The target is the PhnA protein from Sulfurimonas, possibly a single domain of it.

Target sequence: MARSEVCELCGSSEDVSLLELPVSDSSEDQSVYVCATCKNQIENDELDETHFNCLNDAMWSEVPAVKVMSYILWNKLGRTDMTDMMYLEEEEQKLADAAINAYANKVVFRDANGVELKAGDSIVILKDLDVKGAGFTAKRGTTVTRIALPNDIDDHVEGRVNGTKIYLKTEFIKKA

Starting minibinder: SRERLKRELLEFLRERGPEYDSDEWYRAIAEFFERRGYRVVFYADDGDGRGLFFANREPERIYEEIRREQ

All structures and binding effects described here come from computation rather than measurement.

## Trial 1: Gly51Tyr

Gly51, in a binder loop, only grazes the target's Lys132. With Gly51Tyr, the design is a better predicted binder and becomes the running best.

The tyrosine packs against target Asp130 and Lys132, and binder Asp21 gains a backbone hydrogen bond to Lys132. The ring probably helps by covering surface that glycine, with no side chain, leaves exposed.

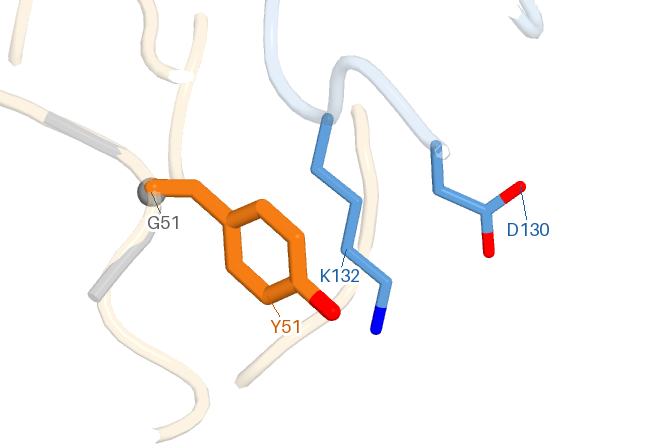
Gly51Tyr beside target Asp130 and Lys132, with the old residue in gray, the new side chain in orange and target residues in blue. Throughout, dashed lines are the polar contacts of just the one model drawn; the text goes by what most predictions agree on, which may be fewer bonds.

## Trial 2: Phe42Ala

Phe42, in the binder's first strand, lies against target Gly133, Ala134 and Thr164 and pairs its backbone with Tyr167. The predicted effect of Phe42Ala is strongly negative, so phenylalanine stays.

No reliable bound arrangement emerges. Alanine can still make backbone hydrogen bonds, which suggests that strand pairing needs the support of a sizeable hydrophobic side chain here.

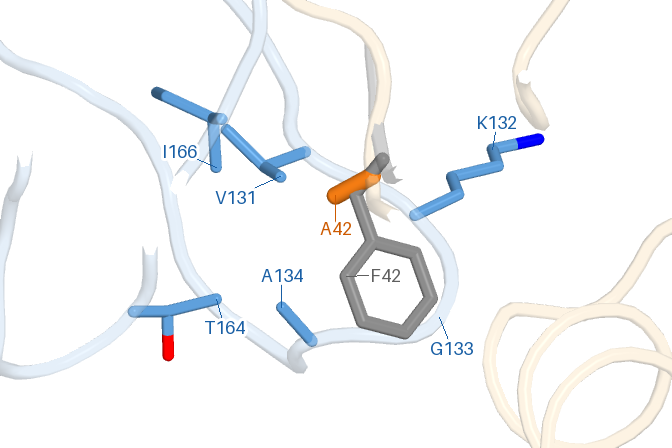
Phe42Ala laid onto the earlier pose, near target Gly133, Ala134 and Thr164.

## Trial 3: Phe53Arg

In the binder's second strand, Phe53 rests on target Asp152, Ile153 and Tyr167. Phe53Arg leaves the modelled interaction about as strong as before and is not kept.

Arg53 forms a salt bridge with Asp152, and both packs on and hydrogen-bonds to Tyr167. However, binder Arg39 loses its own bonds to those residues and ends up near the like charge of target Lys165. The new arginine seems mostly to take over a job already being done.

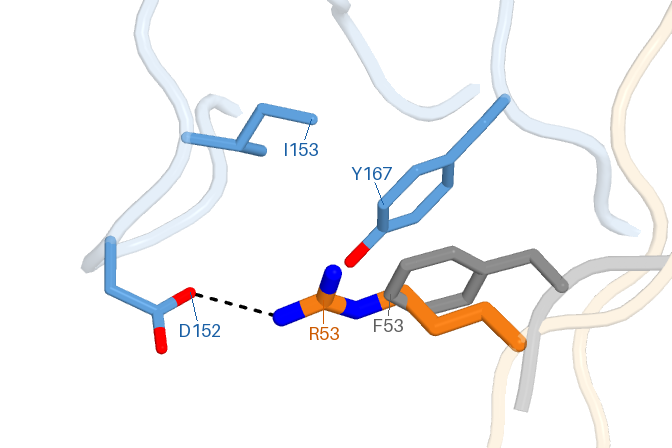
Phe53Arg with target Asp152, Ile153 and Tyr167.

## Trial 4: Ala44Phe

Binder Ala44, just past the first strand, touches target Leu129 and hydrogen-bonds to Tyr167, backbone to backbone. Ala44Phe gives a much poorer predicted binder and is dropped.

The variant has no dependable docked structure. The two backbones run close together here, so a phenyl ring probably cannot fit without pushing them apart.

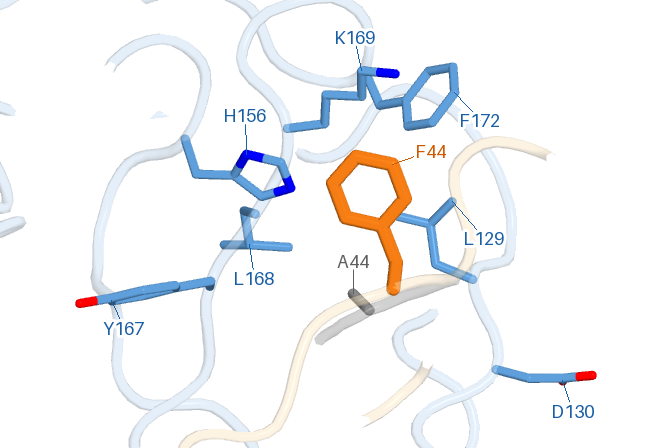
Ala44Phe laid onto the earlier pose, among target residues including Leu129, Tyr167 and Leu168.

## Trial 5: Tyr51Met

Tyr51 of the running best covers target Asp130 and Lys132. The modelled interaction gets weaker with Tyr51Met, and tyrosine is retained.

Methionine reaches Lys132 but not Asp130, and the binder shifts on the target. Binder Tyr26 moves from Lys132 to Gly133, and Asp21 loses its backbone hydrogen bond to Lys132. Although new polar contacts appear elsewhere, a flat ring seems to steady this region better than a flexible chain does.

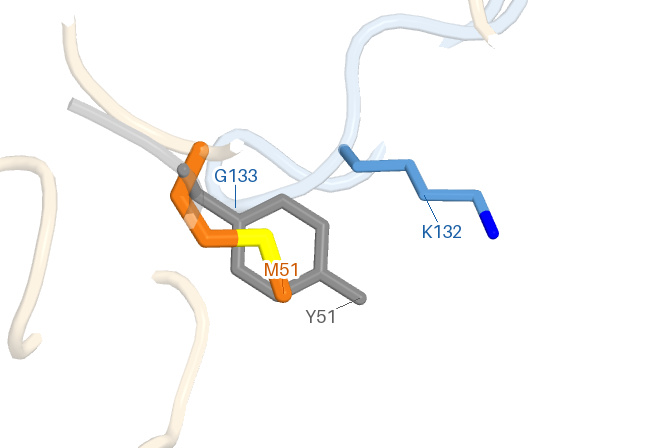
Tyr51Met near target Lys132 and Gly133, with the old binder laid onto the new pose.

## Trial 6: Phe42Trp

Binder Phe42 packs on target Gly133, Ala134 and Thr164, next to its backbone pairing with Tyr167. For Phe42Trp, the predicted effect is large and negative, and the running best is unchanged.

Tryptophan adds contacts with target Val131 and Ile166 and a backbone hydrogen bond with Lys165. Meanwhile, binder Asp23 loses its hydrogen bond to Gly135, and binder Arg39 leaves Asp152 and Tyr167 for Glu158. The cost may lie in this rearrangement more than in the larger ring itself.

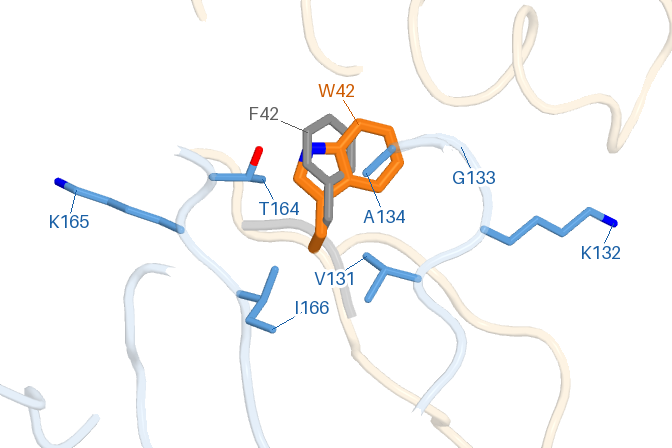
Phe42Trp near target Val131, Gly133, Ala134, Thr164 and Ile166, with the old binder laid onto the new pose.

## Trial 7: Arg27Val

From the binder's second helix, Arg27 lies against target Gly133 and hydrogen-bonds to its backbone. The modelled interaction becomes far weaker with Arg27Val, so arginine remains.

The prediction does not settle on a trustworthy complex. Valine is probably too short to reach the target loop, and its side chain cannot donate a hydrogen bond. Its branched shape also suits a helix less well.

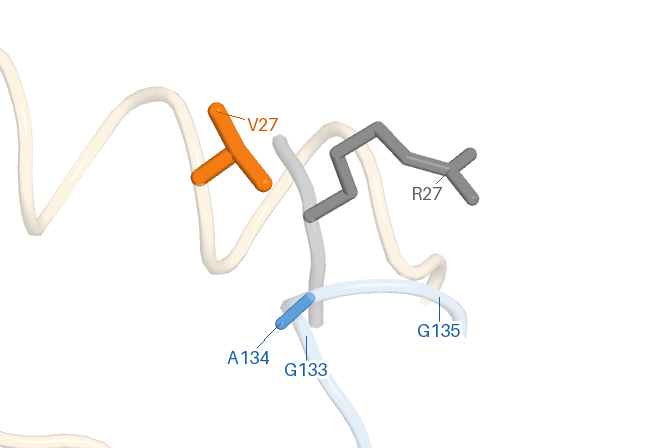
Arg27Val beside target Gly133, Ala134 and Gly135.

## Trial 8: Asp45Glu

Asp45, in a binder loop, touches target Asp130, and their backbones are hydrogen-bonded. Asp45Glu has a positive predicted effect and joins Gly51Tyr in the running best.

Glu45 keeps the backbone bond but no longer packs on Asp130. The longer side chain might ease repulsion between the two acids, but with no new contact, that explanation is tentative.

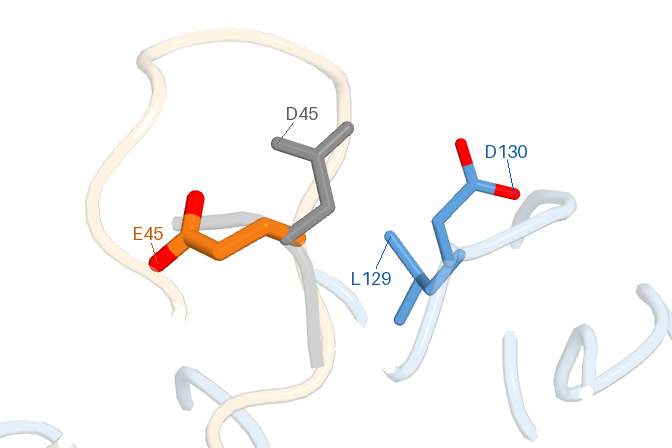
Asp45Glu with target Leu129 and Asp130.

## Trial 9: Tyr43Leu

Binder Tyr43, at the end of the first strand, lies against target Ile153, His156 and Tyr167. Tyr43Leu makes a better predicted binder and is carried forward.

Leucine touches only Tyr167, and binder Phe42 loses contact with Thr164. Lost contacts do not explain a gain, though a smaller hydrophobic side chain may let the neighbouring backbones pair more comfortably.

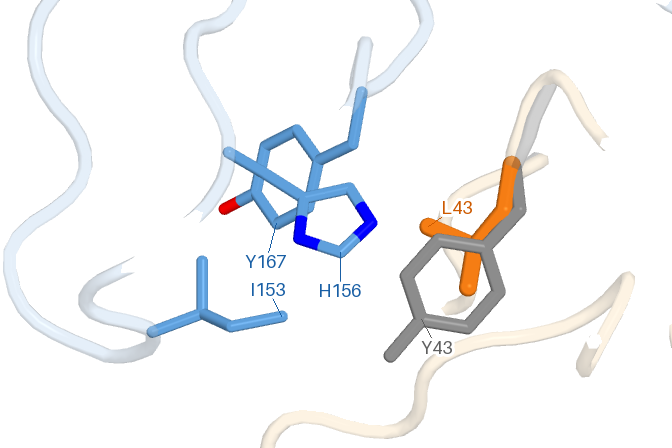
Tyr43Leu with target Ile153, His156 and Tyr167.

## Trial 10: Leu43Phe

The binder's Leu43 now packs on target Tyr167 alone. With Leu43Phe, the modelled interaction weakens, and the running best keeps leucine.

Phenylalanine restores the contacts with Ile153 and His156, and binder Phe42 touches Thr164 again. Both aromatic residues thus give the same pattern, and both trail leucine. This points to the ring's size or shape as the likely drawback, more than to tyrosine's hydroxyl.

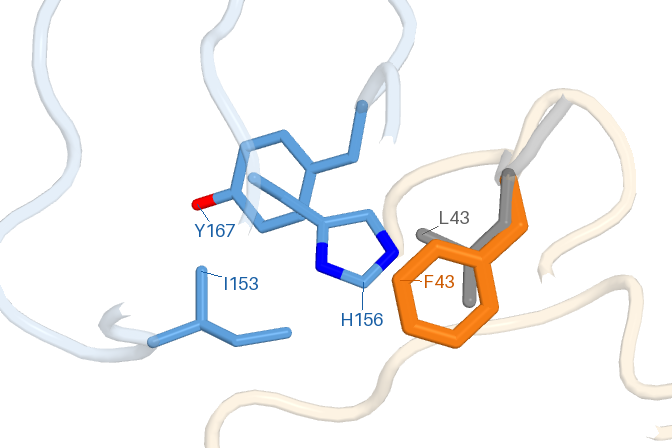
Leu43Phe with target Ile153, His156 and Tyr167.

## Trial 11: Ala44Gly

Binder Ala44 sets its methyl group against target Leu129 while its backbone pairs with Tyr167. Ala44Gly has essentially no predicted effect and is not adopted.

Glycine loses the Leu129 contact but keeps the backbone bond. Taken with Ala44Phe, this suggests that the position mainly needs to stay small so that the backbones can meet.

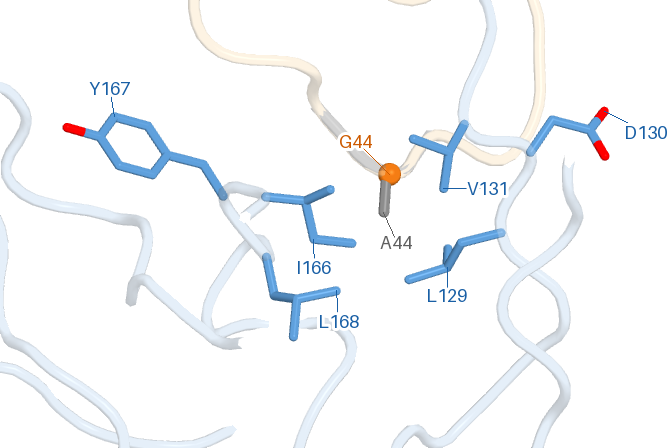
Ala44Gly among target residues including Leu129, Tyr167 and Leu168.

## Trial 12: Phe42Trp

In the running best, which now carries Leu43 and Glu45, Phe42 packs on target Val131, Gly133 and Ala134 and pairs with Tyr167. This time, Phe42Trp yields about as good a predicted binder, and phenylalanine is kept.

Tryptophan contacts target Lys132, Gly133, Ala134 and Ile166 and preserves the pairing. Binder Asp23 again loses its bond to Gly135, but Arg39 holds on to Asp152 and Tyr167, which may account for the milder result. Tolerance of the larger ring appears to depend on nearby binder residues, although the parts played by Leu43 and Glu45 cannot be separated.

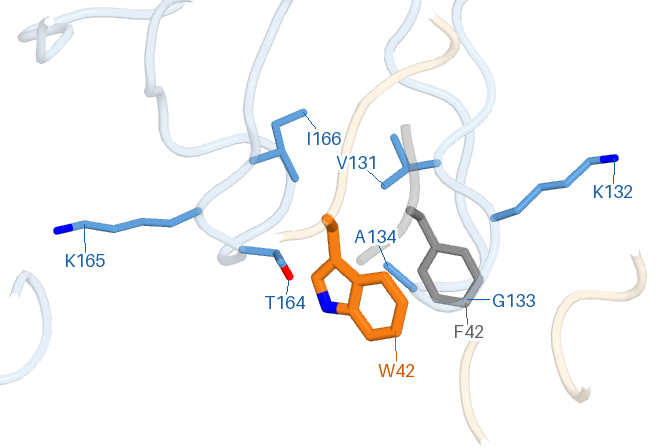
Phe42Trp near target Lys132, Gly133, Ala134 and Ile166.

## Trial 13: Asp23Glu

Asp23, in the binder's second helix, touches target Gly133 and hydrogen-bonds to the backbone of Gly133 and Gly135. The modelled interaction holds roughly steady with Asp23Glu, and aspartate stays.

Glutamate keeps these contacts, adds a hydrogen bond to the Ala134 backbone and packs on Lys132. The cost of ordering a longer, more flexible side chain may offset these additions.

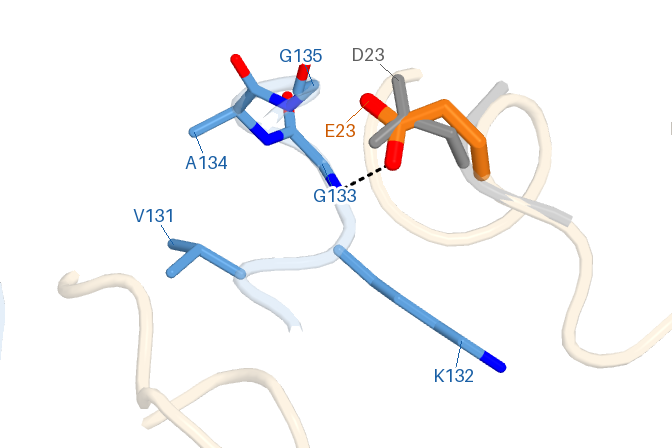
Asp23Glu beside the target segment from Val131 to Gly135.

## Trial 14: Glu45Asp

Binder Glu45 meets target Asp130 through a backbone hydrogen bond. The predicted effect of Glu45Asp, which restores the starting residue, is about neutral, and the running best retains glutamate.

Aspartate makes the same bond and, with Leu43 now present, does not pack on Asp130. The advantage of glutamate in trial 8 may therefore depend on its surroundings, and it should not be read as a general preference.

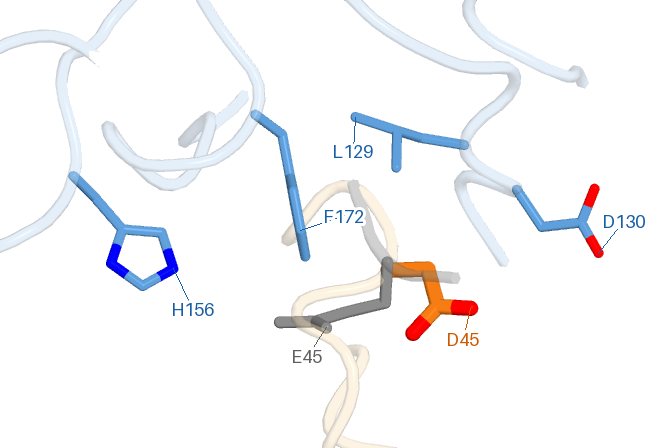
Glu45Asp with target Leu129, Asp130, His156 and Phe172.

## Trial 15: Asp21Leu

Asp21, in a binder loop, forms a salt bridge and a backbone hydrogen bond with target Lys132. Asp21Leu is neither a better nor a poorer predicted binder, and it is not carried forward.

Leucine makes only glancing contact with Lys132, while binder Asp23 begins to pack against that lysine. The salt bridge appears dispensable, perhaps because water competes for such charges and other binder residues still cover Lys132.

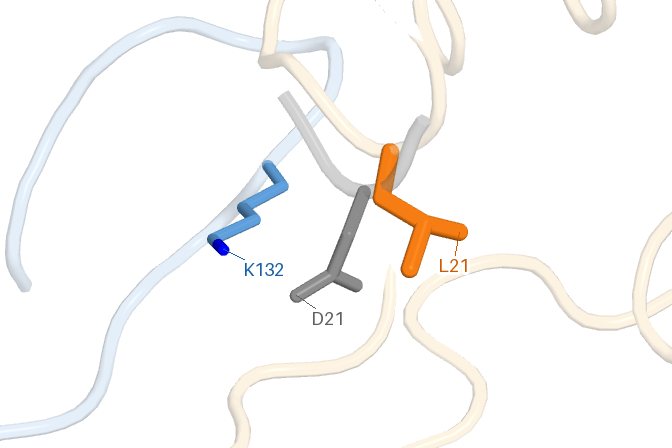
Asp21Leu beside target Lys132.

## The final design

The best design overall is Tyr43Leu + Asp45Glu + Gly51Tyr. It is a far better predicted binder than the starting design, and its interface is modelled with confidence.

Final sequence: SRERLKRELLEFLRERGPEYDSDEWYRAIAEFFERRGYRVVFLAEDGDGRYLFFANREPERIYEEIRREQ

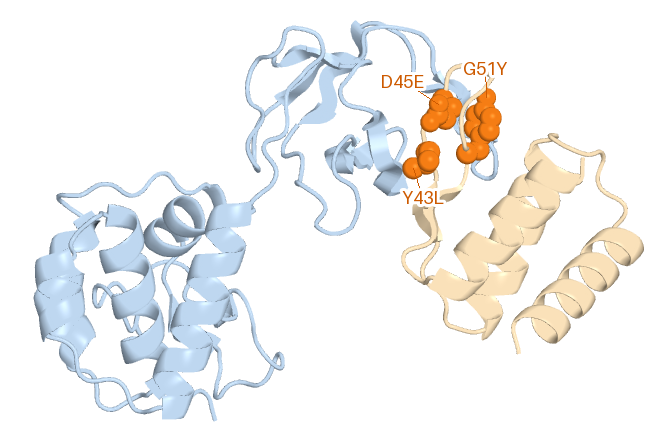
The final complex, with the target in pale blue, the binder in pale orange and the side chains that differ from the start as orange spheres.

## What this target wants from a binder

The predictions favor backbone pairing at the centre of the interface, where binder positions 42 and 44 bond to target Tyr167 and position 45 bonds to Asp130. Position 42 calls for an aromatic ring, with phenylalanine the safer choice and tryptophan tolerated in only one setting. Leucine is preferred at 43, alanine or glycine suits 44, and either acid serves at 45 once Leu43 is present.

Around the target segment from Asp130 to Gly135, the predictions favor tyrosine at binder position 51, across Asp130 and Lys132, and the long reach of arginine at 27, against Gly133. Either acid at 23 can bond to the loop backbone. The charge at 21 is optional, and 53 accepts phenylalanine or arginine.

The substitutions predicted to be most costly, and so to be avoided, remove the ring at 42, crowd 44 or put valine at 27. Aromatic rings at 43 and glycine or methionine at 51 are also disfavored. Extra contacts alone do not ensure stronger predicted binding, especially when they displace existing ones.